A phenylalanine on one helix of the target, a rubrerythrin diiron-binding domain-containing protein from Chloroflexota, lay where side chains from two helices of an 81-residue minibinder met.

Target sequence: MDLQDVLLQGMKLETDGRKFYMSMMEMMTDAGTQAMFTQLASDEEDHYKFIKRQYDALGEGKGWSLIPEMLLVDAIDAVSVVFPPEKQVLSELPSNPSEEDALLFALAIEDKSFKLYYNSAGIAKDPAAKKLFMQLAGAEQTHFEVLMQRYESRFGYLR

Starting binder sequence: KMSKEDKLDALFAILNSDDEDASGKLYDISSSIDFSDFDDDEFASEAKEYFKENPNKKAIRQLWFFLFSNEGLKPVLKKLV

Modelled complex:
Amino acid sequence: MDLQDVLLQGMKLETDGRKFYMSMMEMMTDAGTQAMFTQLASDEEDHYKFIKRQYDALGEGKGWSLIPEMLLVDAIDAVSVVFPPEKQVLSELPSNPSEEDALLFALAIEDKSFKLYYNSAGIAKDPAAKKLFMQLAGAEQTHFEVLMQRYESRFGYLR
Amino acid sequence: KMSKEDKLDALFAILNSDDEDASGKLYDISSSIDFSDFDDDEFASEAKEYFKENPNKKAIRQLWFFLFSNEGLKPVLKKLV
């Protein structure tokens, strides 16, 4: 798998994730859950900008960069390049999701992103690329943990 | 080769570890240990019984991550919710 294609797929996952979190923030009624989705959407936007900058740098022949971008870049138009997704994440969510449905779907989104980045780190030969993908995988794991803590506080576990 | 009990022992050891890379280990273990001999109800029951005796909220969240990451056991989540 070409690591530039991974960056494109990452941008799509981050864009889809941000769109999902903004939609759920508008649909949910619990203030704590809304605040969490707002923060997750902001994080996804930041991840998109970081990935987009790296993608553009490779297209300009500049190589891989480890430096976390300050997240004050100008708005970047979404890339319209369509890759067939293995799953249509937003189309698989019920039209009127419960808070529990939204959290379970969010966990699936974060797991998918983790897999993409973790596998990409495993195949990357450039140490900077490997570290970048491990950092992204770690960020997605943090999102998974935040969602799980919210799920536990609202619904419990092992019911 | 590995009994179901041995597979669960290996999994639970990772779930209870304090390693910062536990998520990677949980993702990797599904490629090195074959859990396909578990029925979904059987796995859910074993996990519930284990954590009834060994309460650990962090380890339970790690279990959820493992189940999301292991396609063959992903249906187990429906038995826990």
């Amino acid at each position: 798998m070409d690591l530039q294609d991974v960056l494109l797929q990452g941008m799509k996952l981050e864009t889809d994730g941000r769109k999902f979190y903004m939609s759920m923030m508008e649909m949910m009624t619990d203030a704590g859950t809304q605040a969490m989705f707002t923060q997750l959407a902001s994080d996804e936007e930041d991840h998109y900008k970081f990935i987009k900058r790296q993608y553009d740098a490779l297209g300009e022949g500049k190589g891989w960069s480890l430096i976390p971008e300050m997240l004050l870049v100008d708005a970047i138009d979404a890339v319209s390049v369509v890759f067939p997704p293995e799953k249509q994440v937003l189309s698989e969510l019920p039209s009127n999701p419960s808070e529990e449905d939204a959290l379970l779907f969010a966990l699936a989104i974060e797991d998918k992103s983790f897999k993409l980045y973790y596998n990409s780190a495993g195949i990357a030969k450039d140490p900077a690329a490997k570290k970048l993908f491990m950092q992204l995988a770690g960020a997605e794991q943090t999102h998974f943990e935040v969602l799980m803590q919210r799920y536990e506080s609202r619904f419990g576990y092992l019911r | 080769k590995m009994s179901k009990e041995d597979k669960l022992d290996a999994l639970f050891a990772i779930l209870n570890s304090d390693d910062e890379d536990a998520s990677g280990k949980l993702y990797d273990i599904s490629s090195s240990i074959d859990f396909s001999d578990f029925d979904d109800d059987e796995f859910a029951s074993e996990a519930k019984e284990y954590f009834k005796e060994n309460p650990n909220k962090k380890a339970i969240r790690q279990l959820w991550f493992f189940l999301f990451s292991n396609e063959g056991l992903k249906p187990v989540l429906k038995k826990l919710v």

That residue, target Phe114, touched Ser23 and Tyr27 of binder helix 2 and Phe65 of binder helix 4. The site extended past target Phe144 and Met148 to the loop ending in Arg159. All structures and changes in binding were computed, not measured. Each variant was made by mutating the parent sequence, meaning the best binder design up to that point.

## Variant 1: Asp40 and Val81

The mutations were Asp40 to Phe in helix 3 and Val81 to Ile at the C-terminus. Asp40 had no stable contact with the target, while Val81 grazed target Glu100, Tyr151 and Arg159. Against the starting sequence, the pair won on predicted binding and was carried forward.

Phe40 also stayed off the interface, and Ile81 added light contact with target Leu104 and Tyr157. The larger side chain may have suited this hydrophobic edge, but neither mutation was tested alone.

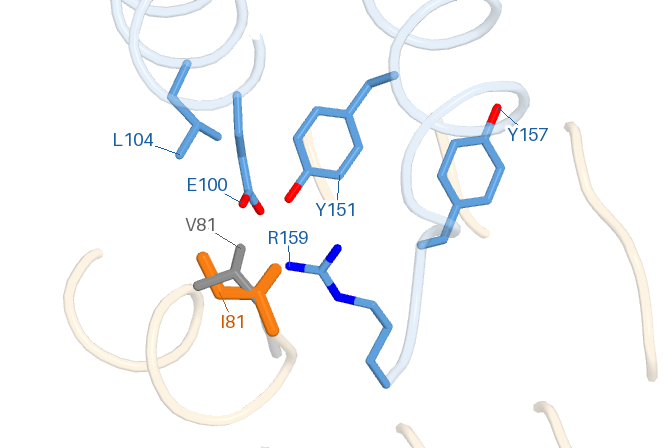
Val81 to Ile near target Leu104, Tyr151 and Tyr157, with the old side chain gray, the new one orange and target residues blue. In every panel, a dashed line is a polar contact in that particular model; a bond that most other predictions lack is treated as absent in the text.

## Variant 2: Ser69 and Ile81

Ser69 to Asn changed a helix 4 residue hydrogen-bonded to target Asp111, and Ile81 to Leu changed the loosely contacting terminus. Predicted affinity declined steeply from the parent sequence.

Asn69 kept the hydrogen bond, and Leu81 rested against target Tyr151, with a backbone hydrogen bond to target Arg159. However, binder Glu71 lost its salt bridge to target Lys115, which may have outweighed these gains.

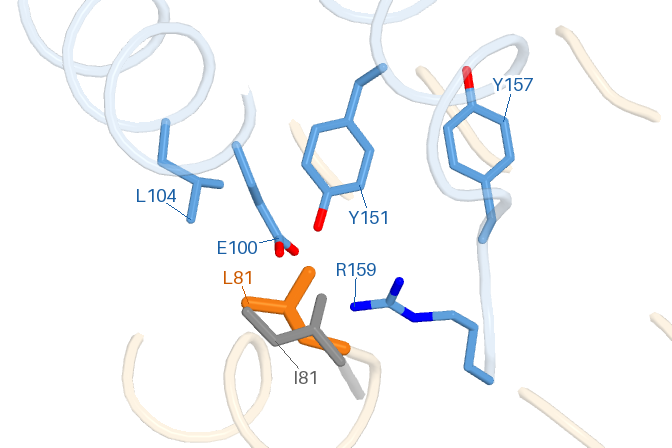
Ile81 to Leu near target Leu104, Tyr151 and Arg159.

## Variant 3: Phe65

Phe65 to His replaced a helix 4 ring lying against target Phe114 and Phe144. The variant was expected to bind far less avidly than the parent sequence.

His65 reached the same rings, but a smaller, more polar side chain probably suited them poorly. Binder Tyr27 also lost contact with target Phe114, and the binder's Glu71 salt bridge disappeared again.

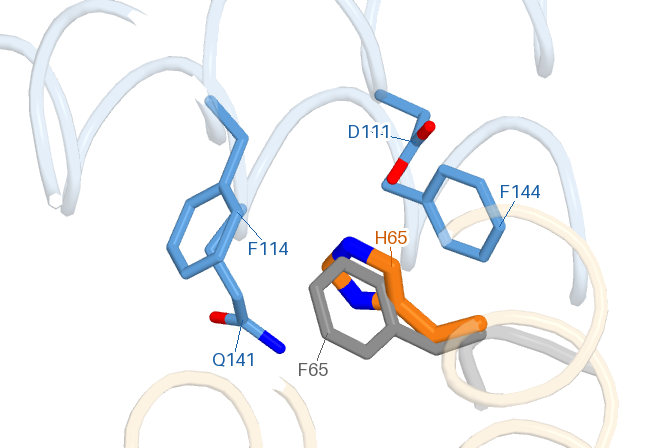
Phe65 to His among target Asp111, Phe114, Gln141 and Phe144.

## Variant 4: Glu71 and Leu80

Helix 5 received Glu71 to Leu and Leu80 to Met. Glu71 had paired with target Lys115, while Leu80 touched target Leu158 and shared a backbone hydrogen bond with target Arg159. The pair lost heavily to the parent sequence on predicted binding.

No reliable bound arrangement emerged. Removing the charge was a plausible cause, although the methionine could have contributed.

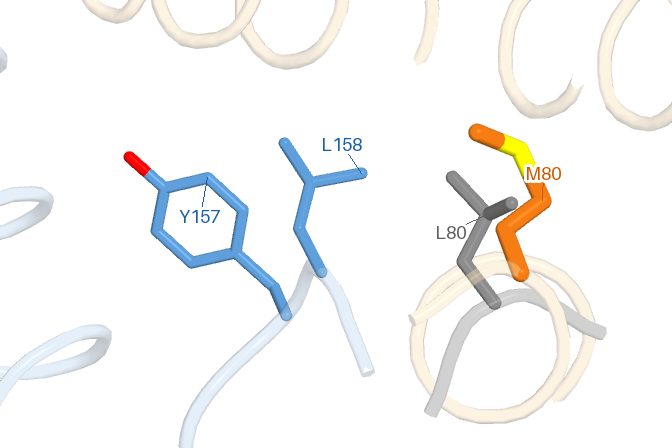
Leu80 to Met beside target Tyr157 and Leu158.

## Variant 5: Tyr27 and Ser69

Tyr27 to Trp was combined with Ser69 to Thr. Tyr27 had lain across target Phe114, Lys115, Tyr118 and Asn119, hydrogen-bonding to the last, and Ser69 had bonded to target Asp111. Computed affinity fell below that of the parent sequence.

Both replacements preserved those contacts, and Thr69 added others with target Lys115. Binder Asp28, however, let go of target Tyr118, perhaps displaced by the neighbouring indole.

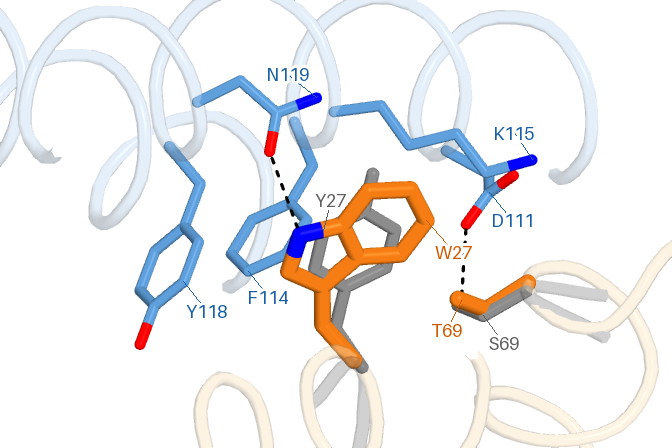
Tyr27 to Trp and Ser69 to Thr with target Asp111, Phe114, Lys115, Tyr118 and Asn119.

## Variant 6: Gln62 and Glu71

Gln62 to Met altered a helix 4 residue that brushed target Glu145, and Glu71 to Gln neutralized the partner of target Lys115. The variant was predicted to bind much less avidly than the parent sequence.

Met62 settled against target Glu145, but Gln71 had no lasting partner. The binder shifted, separating its Lys57 from target Glu152 and its Ile60 from target Tyr157. The missing salt bridge may have helped to hold it in register.

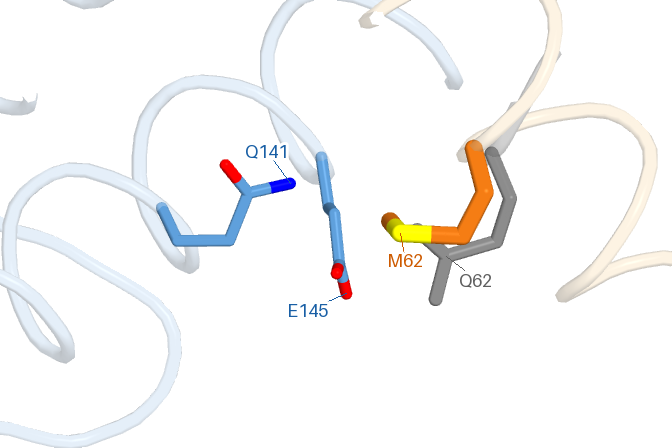
Gln62 to Met near target Gln141 and Glu145.

## Variant 7: Lys57 and Ile81

Lys57 to His replaced the helix 4 salt-bridge partner of target Glu152, and Ile81 to Trp enlarged the terminus near target Tyr151. Against the parent sequence, the pair lost by a wide margin on modelled binding.

The binder could not be placed with confidence. Lost charge or excess bulk could have been responsible.

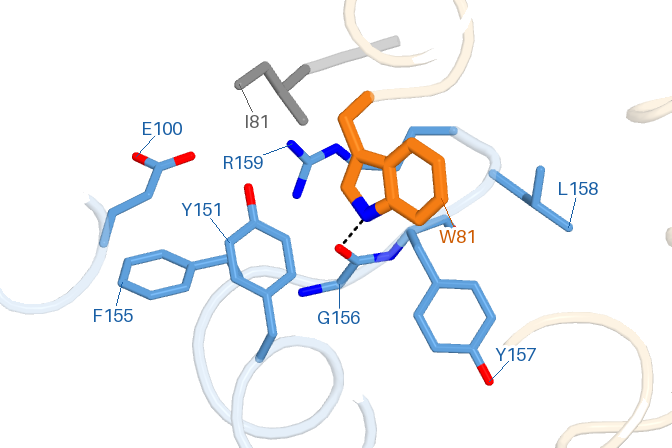
Ile81 to Trp near target Glu100, Tyr151, Tyr157 and Arg159.

## Variant 8: Glu71

Glu71 to Gln was tested alone, removing the charge facing target Lys115 while roughly preserving shape. Predicted affinity dropped sharply from the parent sequence.

Gln71 made no persistent target contact. New interactions, including those of binder Lys48 with target Leu158 and Arg159, did not compensate. This single mutation pointed to the negative charge as the useful feature.

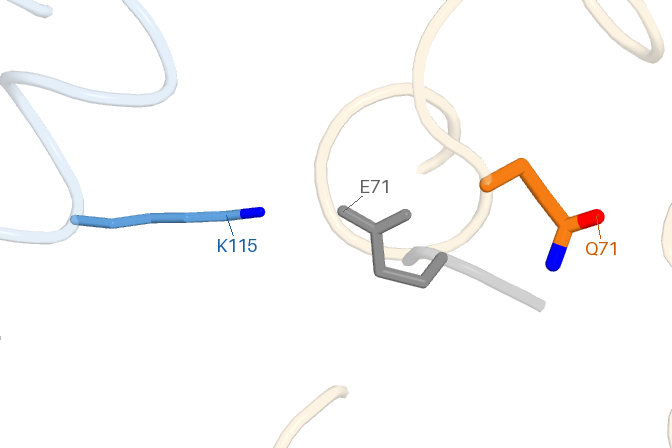
Glu71 to Gln beside target Lys115.

## Variant 9: Glu71

Glu71 to Tyr put an aromatic ring in place of the acid paired with target Lys115. The variant was expected to bind far more weakly than the parent sequence.

Its bound position was uncertain. Like leucine and glutamine, tyrosine offered the lysine no opposite charge, which likely explained their shared outcome.

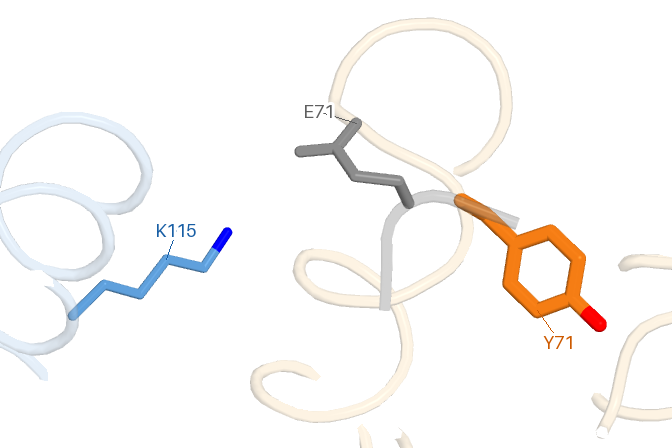
Glu71 to Tyr, overlaid on the parent's pose, beside target Lys115.

## Variant 10: Ser23 and Phe65

Ser23 to Gly and Phe65 to Tyr changed residues flanking target Phe114. Ser23 had also touched target Gln141, and Phe65 target Phe144. The pair fell far behind the parent sequence on predicted binding.

There was no dependable complex to inspect. Glycine may have loosened helix 2, or the tyrosine hydroxyl, like histidine earlier, may have brought polarity into a hydrophobic patch.

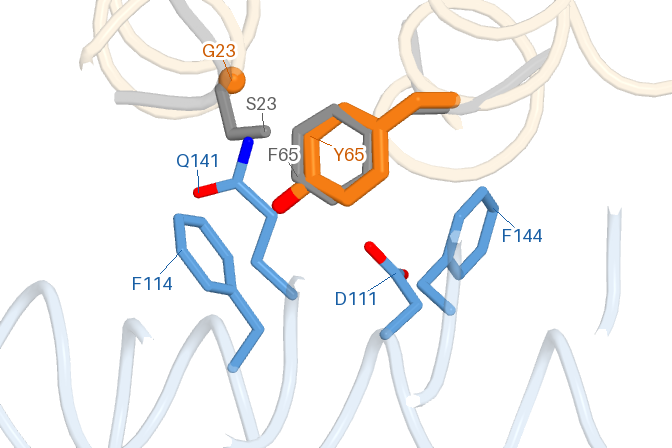
Phe65 to Tyr and Ser23 to Gly with target Asp111, Phe114, Gln141 and Phe144.

## Variant 11: Lys57 and Ile81

Lys57 to Asn removed the charge paired with target Glu152, and Ile81 to Glu put an acid where isoleucine had skimmed target Leu104 and Tyr151. Computed affinity showed a large decline from the parent sequence.

The binding geometry was unresolved. Either the lost lysine or a charge beside hydrophobic residues might have been the cause.

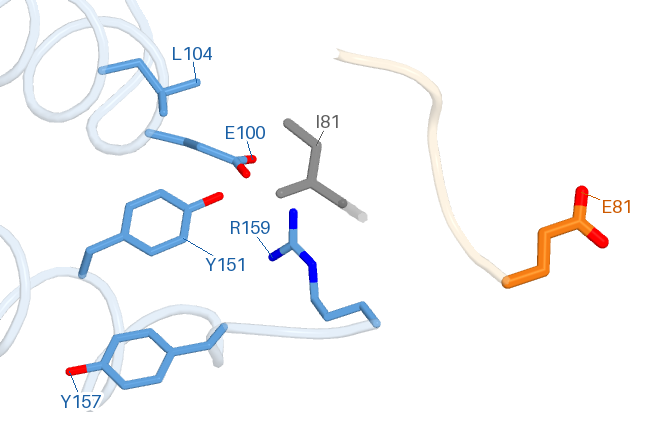
Ile81 to Glu, overlaid on the parent's pose, near target Glu100, Leu104 and Tyr151.

## Variant 12: Tyr27 and Asp28

Tyr27 to Gln and Asp28 to Tyr moved the aromatic ring one position along helix 2. Tyr27 had covered the surface around target Lys115, and Asp28 had hydrogen-bonded to target Tyr118. The variant was predicted to bind far less avidly than the parent sequence.

No trustworthy placement was found. Possibly a ring at position 28 could replace neither the original packing nor the aspartate's hydrogen bond.

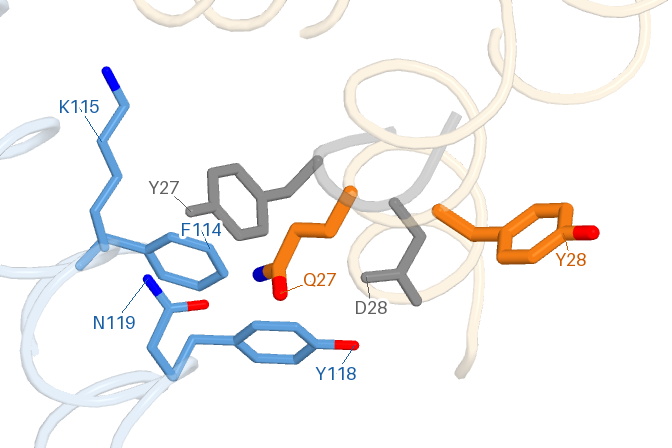
Tyr27 to Gln and Asp28 to Tyr, overlaid on the parent's pose, with target Phe114, Lys115, Tyr118 and Asn119.

## Variant 13: Gly24 and Trp64

Gly24 to Phe in helix 2 accompanied Trp64 to Phe in helix 4. Gly24 had scarcely reached target Phe114 and Tyr118. Trp64 had contacted target Leu104, Leu107, Met148, Tyr151 and Tyr157, hydrogen-bonding to the backbone of the last. The pair beat the parent sequence on predicted binding, and both mutations were kept.

Phe24 nestled against target Phe114, Tyr118 and Met134, while Phe64 retained only target Met148 and Tyr157. Binder Arg61 gained a salt bridge to target Glu152. Filling the space left by glycine plausibly helped, but the two mutations' effects were not separated.

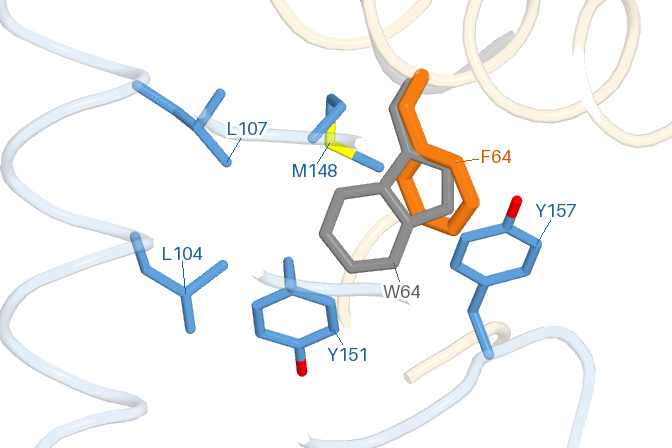
Trp64 to Phe among target Leu104, Leu107, Met148, Tyr151 and Tyr157.

## Variant 14: Phe24 and Lys57

Phe24 to Val shrank the side chain against target Phe114, Tyr118 and Met134, and Lys57 to Tyr replaced a salt-bridge partner of target Glu152. Modelled affinity fell far below the new parent sequence.

Val24 reached only target Tyr118, while Tyr57 leaned on target Glu152 and Tyr157 without a charge pair. Reduced hydrophobic coverage was a likely cost, though the tyrosine may have shared the blame.

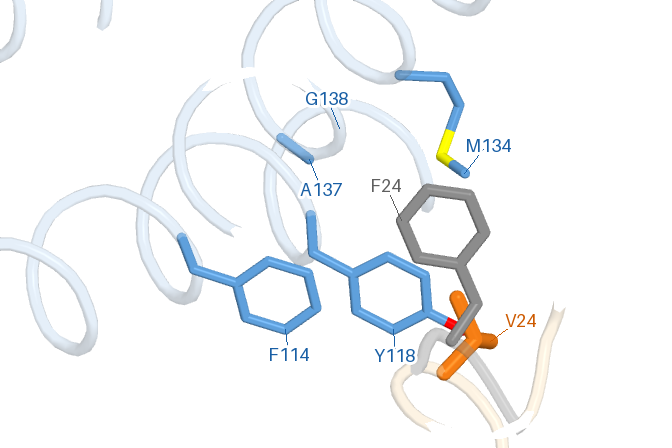
Phe24 to Val near target Phe114, Tyr118 and Met134.

## Variant 15: Met2

Met2 to Leu changed an N-terminal loop residue with no regular target contact. Against the parent sequence, it tied on predicted binding and was not retained.

Leu2 likewise stayed clear of the target. The salt bridge from binder Lys57 to target Glu152 vanished, suggesting it was dispensable in this background, where binder Arg61 also paired with that glutamate.

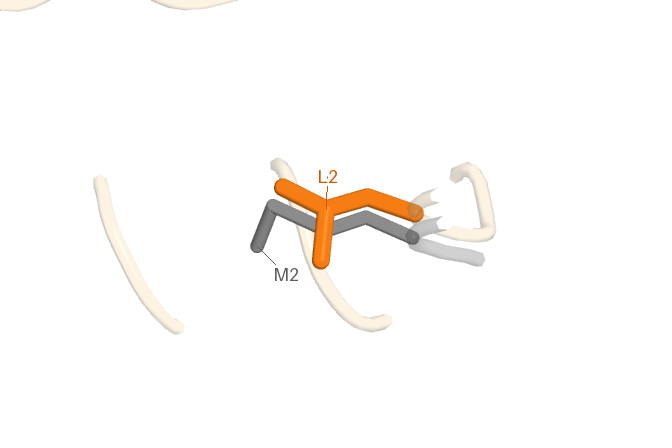
Met2 to Leu, with no target residue near enough to draw.

## Variant 16: Phe24

Phe24 to Trp enlarged the ring facing target Phe114, Tyr118 and Met134. Predicted affinity declined from the parent sequence.

Trp24 kept those contacts and added target Gly138. Reaching more surface evidently did not ensure a better fit, and the indole may have been too bulky to sit comfortably.

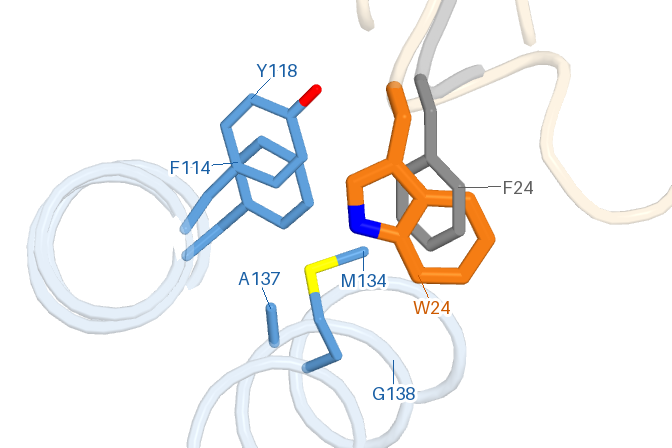
Phe24 to Trp near target Phe114, Tyr118, Met134 and Gly138.

## Variant 17: Ile29

Ile29 to Phe altered a helix 2 residue without sustained target contact. The variant was expected to bind more avidly than the parent sequence, and the mutation was adopted.

Phe29 did not engage the target either, so the contacts did not explain the gain. A close approach of like charges, binder Glu71 and target Asp111, disappeared, but it had also done so in the preceding three variants. Better packing within the binder was one possibility.

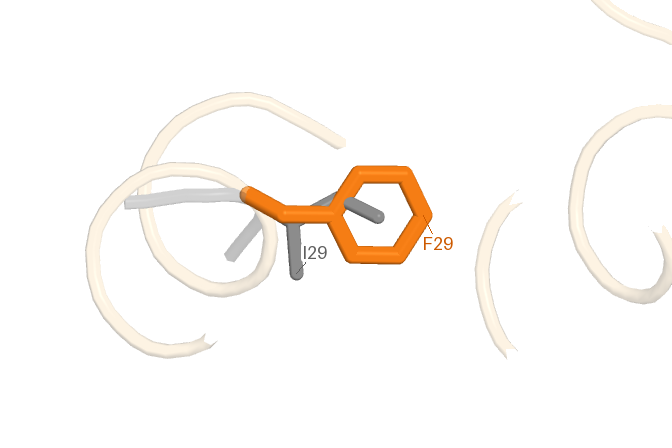
Ile29 to Phe, with no target residue within drawing range.

## Variant 18: Asp6

Asp6 to Glu lengthened a helix 1 acid that lay off the interface. Computed affinity showed no clear departure from the parent sequence, which was left unchanged.

Glu6 found no target partner, consistent with a conservative change outside the site.

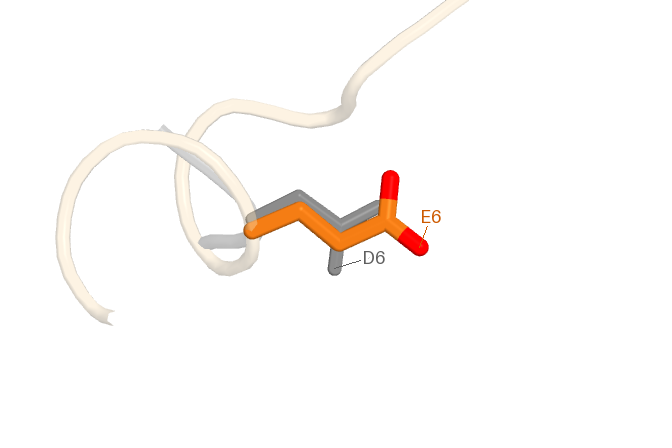
Asp6 to Glu, with no target residue close enough to show.

## The resulting design

Variant 17 was the best overall, with predicted binding far better than at the start. It carried Gly24 to Phe, Ile29 to Phe, Asp40 to Phe, Trp64 to Phe and Val81 to Ile.

Final binder sequence: KMSKEDKLDALFAILNSDDEDASFKLYDFSSSIDFSDFDFDEFASEAKEYFKENPNKKAIRQLFFFLFSNEGLKPVLKKLI

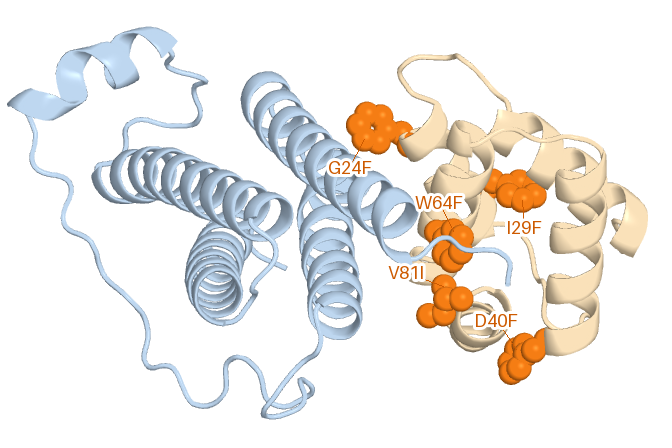
The final complex, with the target pale blue, the binder pale orange and side chains that differ from the start as orange spheres.

## What the predictions favored

The predictions favored aromatic rings of matched size on the target's hydrophobic surface. Binder Phe24 covered the patch around target Phe114, Tyr118 and Met134, with binder Tyr27 alongside. Binder Phe65 spanned target Phe114 and Phe144, binder Phe68 met target Leu107 and Phe144, and binder Phe64 lay on target Met148. Binder Phe51, Ile60 and Leu80 held target Leu158, while binder Ile81 rested on target Leu104 and Tyr151.

Around this core, the preferred designs kept polar partners: binder Ser23 for target Gln141, Asp28 for target Tyr118, Ser69 for target Asp111, and Arg61 for target Glu145 and Glu152. They also kept binder Glu71. Every variant replacing it had much weaker predicted binding, although its salt bridge to target Lys115 was not among the final model's contacts.

The clearest things to avoid in the binder were loss of the acid at 71, histidine at 65 and tryptophan at 24. Paired mutations argued less directly against shrinking residue 24 or replacing Tyr27 or Ser69. Overall, the predictions favored matched shape and charge over simply adding contacts.